User: The target is small ribosomal subunit protein bS6 from Chloroflexota, possibly a single domain of it.
Target sequence: MKRAYEVVVVVRLDLDEATINNTIDQIRGWIEADGGEVQKIDRWGRRKLAYEIKKQREGYYVLYDSLIESRNLGELERNLNLNQNLLRYLVVRKDE
Starting nanobody, numbered sequentially along the chain shown: EVQLVESGGGLVQAGGSLRLSCVASGITVEYSALAWYRQPPGNERDWVATILFELKYYADSVKGRFTVSRDNAKNTLYLQMNSLEPEDTATYYCWDHWDKIWGQGTLVTVSS

Predicted structure:
């Protein structure tokens, strides 16, 4: 059974626009390859971090409104964890 | 070092209201992904609410009754709980999604 999740990624700002765009597409692909559905991608762009990460005080925030089966979150999180272009990620539950 | 300290719990009658506070240090609440969880006696921790910037999400069981908010000047997260029911009895915890840090919890007991 799919549940609504917000997948939030914080992309490094020291990347060019093409690399940021490719990263955004890659993550959408990981969500959908695990049987999920991306309903909306919100590019919030540059926002401050709660603290410095990898000598950066800001990151490029992208939010994915997604439907994901909870058993598939582990694989998604593994892929996100290995992506060198991300400062942080999180998956938070949304209630309808 | 990141620390989260909850307060404001107590005994309240059904139908009443209570406001919980979570004072944070080592992070800036304004830019953090923070949540409230609760653990009813003898049960697992259940998600209650999440706040990230302007986004607020709630569990169905508390929608319309609970409101999450923050005061950036005080670096504090709040949970306003209205129309409390006995099933809201739990230890309430503040959670930092990114650092995976829990507070110590504050007990809320709702009596009939």
Every structure and binding effect discussed here is computed, not measured.

User: Start with D99N. D99 is in CDR3, where it hydrogen-bonds to the target's Y51 and forms a salt bridge with the target's R88. Asparagine is nearly the same size but uncharged. What happens?

Reply: D99N is computed to be unfavorable, so the parent sequence stays as it is. N99 keeps the hydrogen bond and the packing on the target's Y51, but the salt bridge with R88 is gone. A neutral side chain cannot replace that charge pairing, which probably accounts for the loss. W98 also gives up its backbone hydrogen bond to R88, and new packing by Y57, H97 and W98 does not make up the difference.

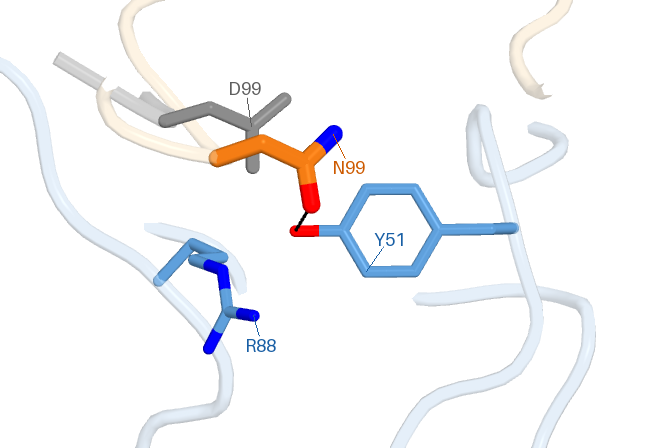
Close-up of D99N, with the old side chain in gray, the new one in orange and the target's Y51 and R88 in blue. Only one of the repeated predictions is pictured each time, with dashes for its possible hydrogen bonds; the text counts only contacts that most of the models share.

User: Next is S32K/L55A. S32, in CDR1, only grazes the target's A50, while L55, in CDR2, packs on the target's W44 and L63. One substitution adds a long charged chain and the other trims a greasy one.

Reply: This variant is predicted to bind more weakly, and the parent sequence is kept. The computation no longer settles on a trustworthy placement for either new residue, so no replacement contacts can be read. Alanine is much smaller than leucine, so lost hydrophobic packing on W44 and L63 may contribute, but the pair does not show which substitution matters more.

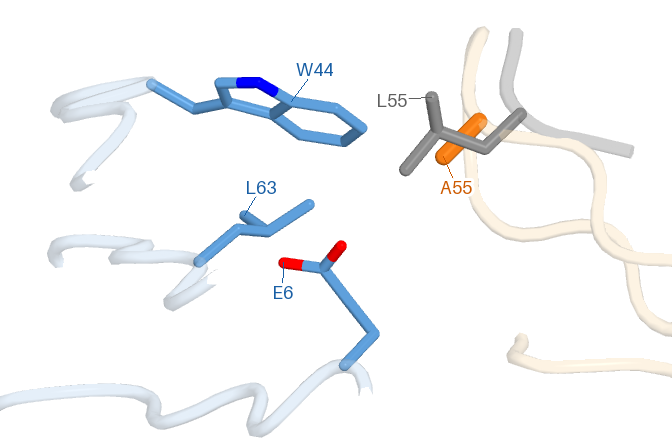
Close-up of L55A, with the target's E6, W44 and L63.

User: What about L52P/Y57H, both in CDR2? L52 packs on the target's V8. Y57 hydrogen-bonds to E6 and packs on K94.

Reply: Predicted affinity is far lower, and neither substitution is carried forward. The interface is no longer placed with confidence, so the contacts with V8, E6 and K94 cannot be counted on. Proline restricts the backbone, which may disturb the loop, though histidine could be at fault as well.

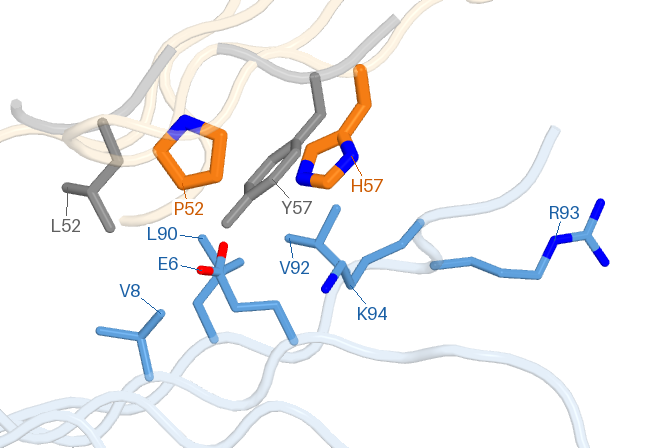
Close-up of Y57H and L52P, with the target's E6, V8, L90, V92, R93 and K94.

User: Take Y31D/D99N. Y31 is a CDR1 residue lying against the target's K48, L49 and A50, and D99N is the CDR3 substitution from the first variant.

Reply: The pair is computed to be strongly unfavorable, leaving the parent sequence unchanged. D99N alone costs less than this, so Y31D probably adds harm of its own. Aspartate is small and has no aromatic ring to cover L49 and A50. With no reliable placement, its actual surroundings stay unknown.

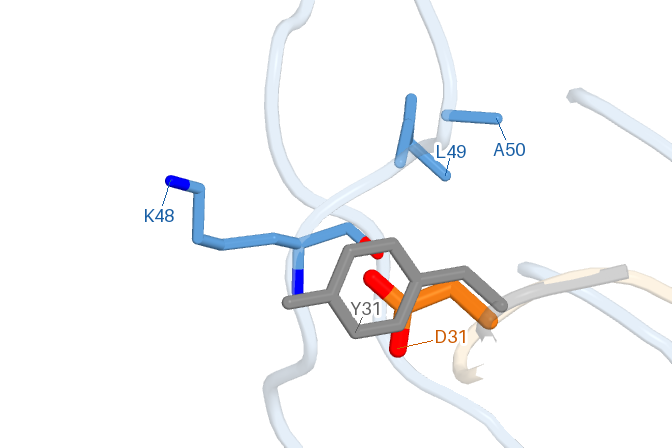
Close-up of Y31D, with the target's K48, L49 and A50.

User: Y58N is a single substitution in CDR2. Y58 sits at the edge, just within reach of the target's D95. Does a smaller polar residue change anything?

Reply: Hardly: the variant is predicted to bind about as tightly as the parent sequence, which is retained. N58 grazes D95 much as Y58 does, and neighboring Y57 picks up packing on the target's V92. A position with so little contact probably has little to lose.

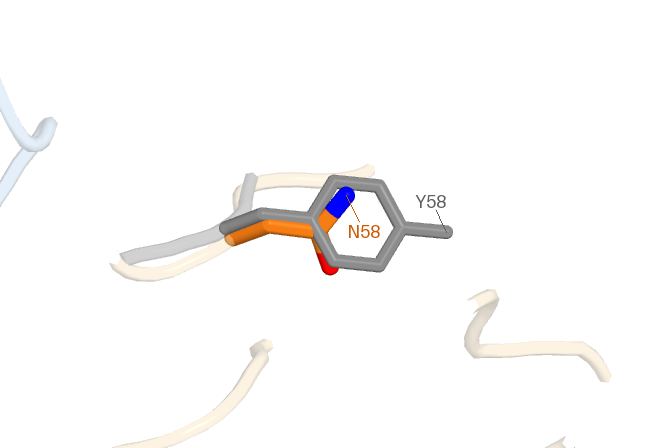
Close-up of Y58N, with no target residue near enough to be drawn.

User: Now I27L/Y31R in CDR1. I27 packs on the target's Y51, and Y31 on K48, L49 and A50.

Reply: Predicted affinity is lower, so both residues stay as they are in the parent sequence. L27 still packs on Y51, and R31 still covers K48, L49 and A50, but it brings a positive charge close to the positive K48. That repulsion is a plausible cost. W98 also loses its packing on L90 and its backbone hydrogen bond to R88.

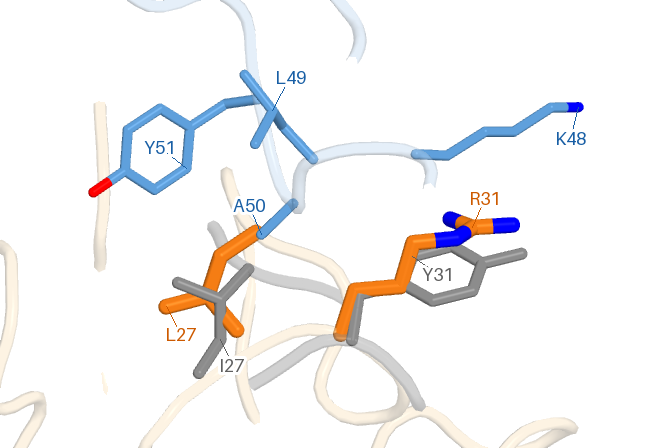
Close-up of Y31R and I27L, with the target's K48, L49, A50 and Y51.

User: Y58W/H97K pairs the edge position in CDR2 with a CDR3 residue. H97 packs on the target's V92.

Reply: This variant is predicted to bind more tightly, and it becomes the new parent sequence. K97 packs on the target's L90 and its side chain hydrogen-bonds to the backbone of E96, whereas W58 has no steady contact with the target. The new polar contact makes K97 the likelier contributor, but the two are not separated. Elsewhere, T28 now packs on A50, W47 on E96 and W98 on V8, while W98's backbone hydrogen bond to R88 disappears.

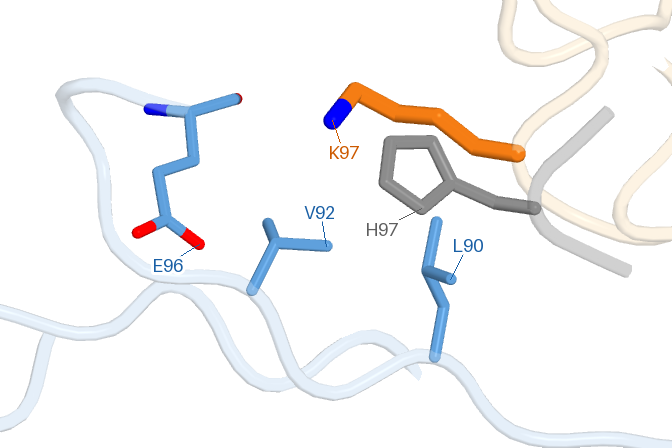
Close-up of H97K, with the target's L90, V92 and E96.

User: On that parent sequence, consider F53Y/Y57D in CDR2. F53 packs on the target's W44, R47 and Y61, and Y57 hydrogen-bonds to E6.

Reply: The pair is computed to be unfavorable and is not kept. Y53 holds all of F53's packing and adds a side-chain hydrogen bond to the backbone of K48. D57, however, places a negative charge near the target's negative E6, so repulsion there is the likelier problem. T28's contacts with A50 are lost too.

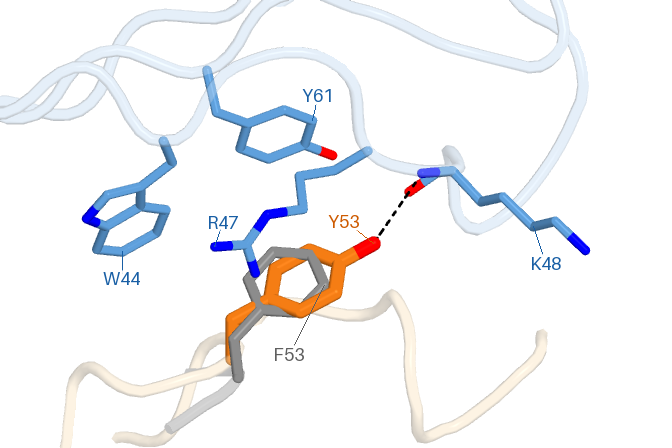
Close-up of F53Y, with the target's W44, R47, K48 and Y61.

User: Y31I/L52F changes CDR1 and CDR2 together. Y31 covers K48, L49 and A50, and L52 packs on V8, all on the target.

Reply: Predicted affinity drops sharply, and the parent sequence stands. Neither I31 nor F52 gets a dependable placement. Isoleucine is hydrophobic but lacks tyrosine's ring, which may matter at position 31; the pair alone cannot say whether F52 also does harm.

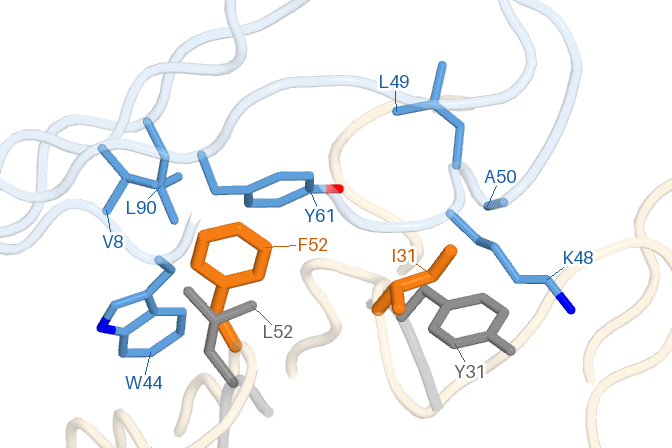
Close-up of Y31I and L52F, with the target's V8, W44, K48, L49, A50, Y61 and L90.

User: And T28K/Y31I, both in CDR1? T28 packs on the target's A50 and shares a backbone-to-backbone hydrogen bond with it.

Reply: This one, too, is predicted to bind far more weakly, so neither substitution is adopted. Confidence in the placement collapses again. Y31I is common to both of these variants, which makes the missing ring a reasonable suspect, but T28K may add to the damage.

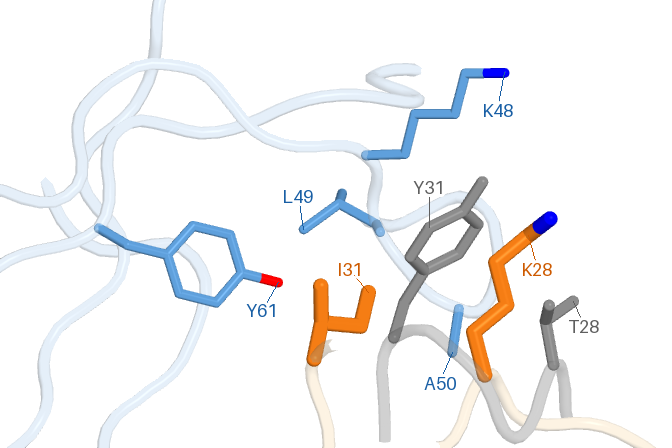
Close-up of Y31I and T28K, with the target's K48, L49, A50 and Y61.

User: W58Y/D99N returns position 58 to its original tyrosine and removes the charge at position 99 again. D99 still bonds to the target's Y51 and R88.

Reply: The variant is computed to be unfavorable, and W58 and D99 both remain. As before, N99 keeps its contacts with Y51 but loses the salt bridge with R88, the probable cause given that D99N is also unfavorable alone. Position 58 has no steady target contact with either residue.

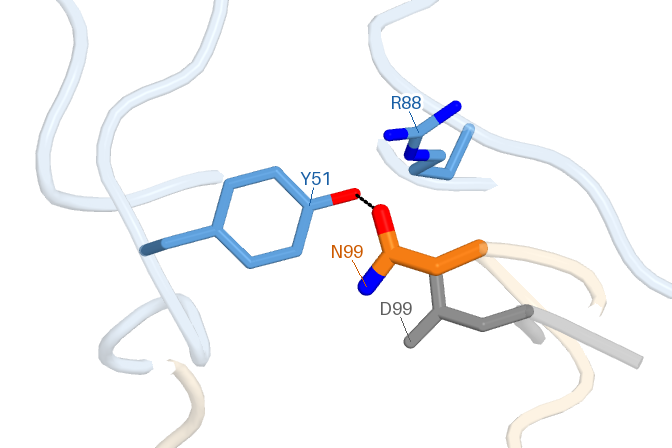
Close-up of D99N, with the target's Y51 and R88.

User: I27V/Y31L trims one CDR1 residue and replaces the ring of another with a branched aliphatic chain. The parent contacts are Y51 for I27, and K48, L49 and A50 for Y31.

Reply: Predicted affinity is higher, and the variant becomes the parent sequence. The contacts do not clearly explain why. V27 merely skims A50 and Y51, L31 shifts to the target's R47 and Y61, and T28 loses its contacts with A50. In CDR2, L52 and L55 gain packing on E6, and F53 trades R47 for L63. Which substitution helps is unresolved.

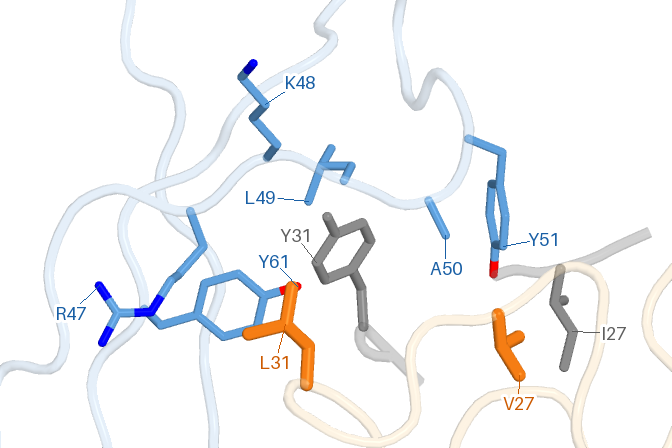
Close-up of Y31L and I27V, with the target's R47, K48, L49, A50, Y51 and Y61.

User: From there, L31Y/Y57R restores the tyrosine in CDR1 and puts a positive charge in CDR2. Y57 hydrogen-bonds to the target's E6 and packs on K94.

Reply: The pair is predicted to bind more tightly and is carried forward, with V27 still in place. R57 forms a salt bridge with E6, an attraction that plausibly outweighs its closeness to the like-charged K94. Y31 returns to K48, L49 and A50, and T28 regains its hydrogen bonding with A50. Some CDR2 packing on E6 and L63 is lost, and the two substitutions' shares remain unknown.

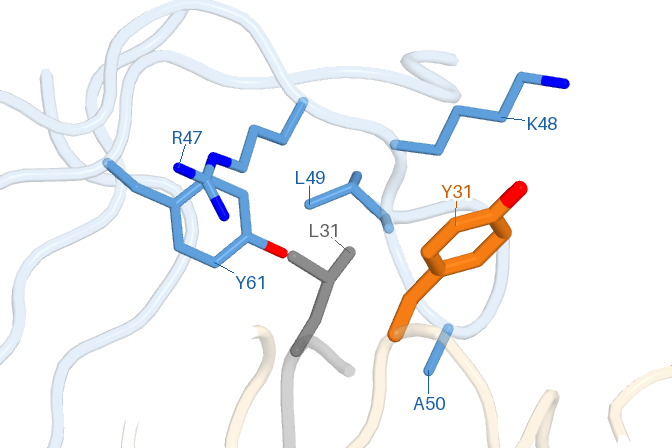
Close-up of L31Y, with the target's R47, K48, L49, A50 and Y61.

User: F53I/L55F moves the aromatic ring from one CDR2 position to another. F53 packs on the target's W44, R47 and Y61, and L55 on W44.

Reply: This exchange is computed to be unfavorable, so F53 and L55 stay. I53 touches the same three residues, and F55 even adds E6 to W44. One possible reason is that isoleucine has no ring to set against the aromatic W44 and Y61. K97 also loses its hydrogen bond to the backbone of E96.

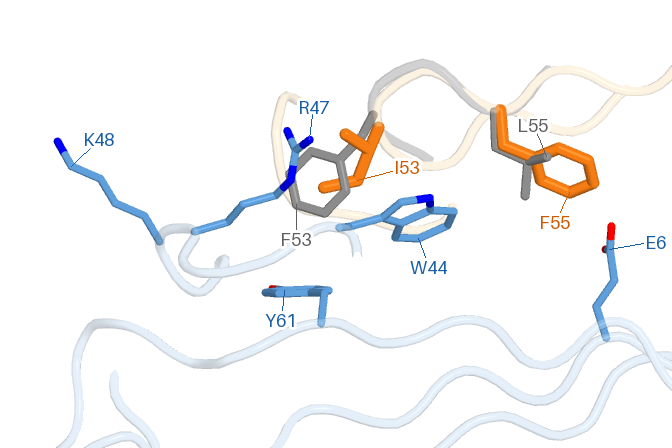
Close-up of F53I and L55F, with the target's E6, W44, R47, K48 and Y61.

User: L52F now comes alone. In the current parent sequence, L52 packs on the target's V8 and W44.

Reply: Predicted affinity is higher, and F52 joins the parent sequence. It keeps V8 and W44 and extends to Y61, so the larger aromatic surface probably helps. This also makes Y31I the stronger suspect in the earlier Y31I/L52F variant, although the surrounding sequence has changed since.

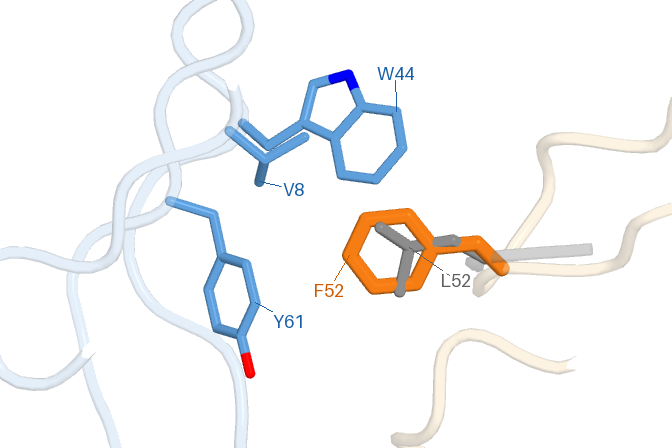
Close-up of L52F, with the target's V8, W44 and Y61.

User: Finally, F53M, also alone: a flexible, unbranched side chain in place of the ring that packs on W44, R47 and Y61.

Reply: It is predicted to bind more weakly, and F53 is retained. M53 reaches the same three target residues, so the list of contacts does not explain the result. Loss of aromatic character is a reasonable inference, and it fits F53I as well.

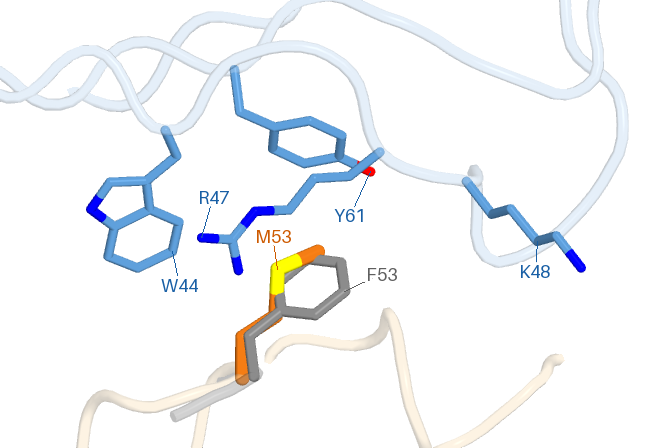
Close-up of F53M, with the target's W44, R47, K48 and Y61.

User: Which design is best overall?

Reply: The one reached with L52F. Relative to the start it carries I27V, L52F, Y57R, Y58W and H97K, and it is predicted to bind far more tightly.
Final sequence: EVQLVESGGGLVQAGGSLRLSCVASGVTVEYSALAWYRQPPGNERDWVATIFFELKRWADSVKGRFTVSRDNAKNTLYLQMNSLEPEDTATYYCWDKWDKIWGQGTLVTVSS

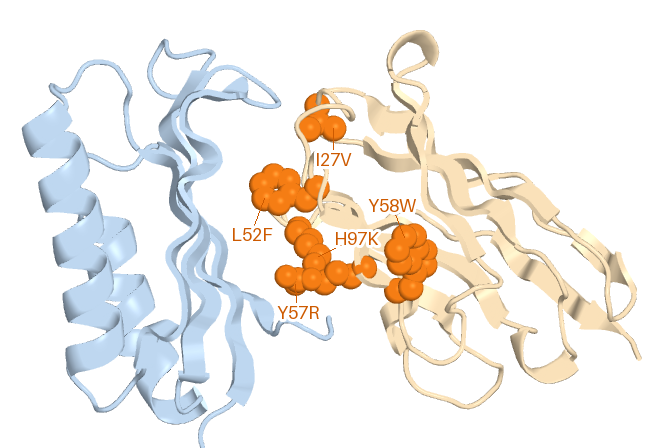
The whole final complex, with the target in pale blue, the binder in pale orange and the side chains that differ from the start as orange spheres.

User: So what does this target want from a binder?

Reply: The predictions favor aromatic packing ringed by well-matched charges. In CDR2, F52 and F53 cover the target's V8, W44 and Y61. Phenylalanine is favored at 52, and at 53 methionine is unfavorable alone, as is isoleucine in a pair. L55 adds packing on W44, and both pairs that replace it are unfavorable.

Charge should oppose charge. D99 pairs with the target's R88, and its neutral substitute is unfavorable every time. E54, never varied, pairs with R47. At position 57, arginine suits E6 and aspartate appears not to, though both are seen only in pairs. K97 reaches L90 and the backbone of E96, but its benefit is never separated from that of W58.

In CDR1, tyrosine at 31 suits K48, L49 and A50. Aspartate, arginine and isoleucine there all occur in unfavorable pairs; leucine, in a favorable pair with I27V, is the exception. W98 in CDR3, also never varied, packs across V8, V10, R88, Y89 and L90 and looks worth keeping. Position 58 seems tolerant, so effort is better spent elsewhere. Above all, the predictions advise against removing the charge at 99, giving up the ring at 53, or placing a charge beside its like without a stronger partner nearby.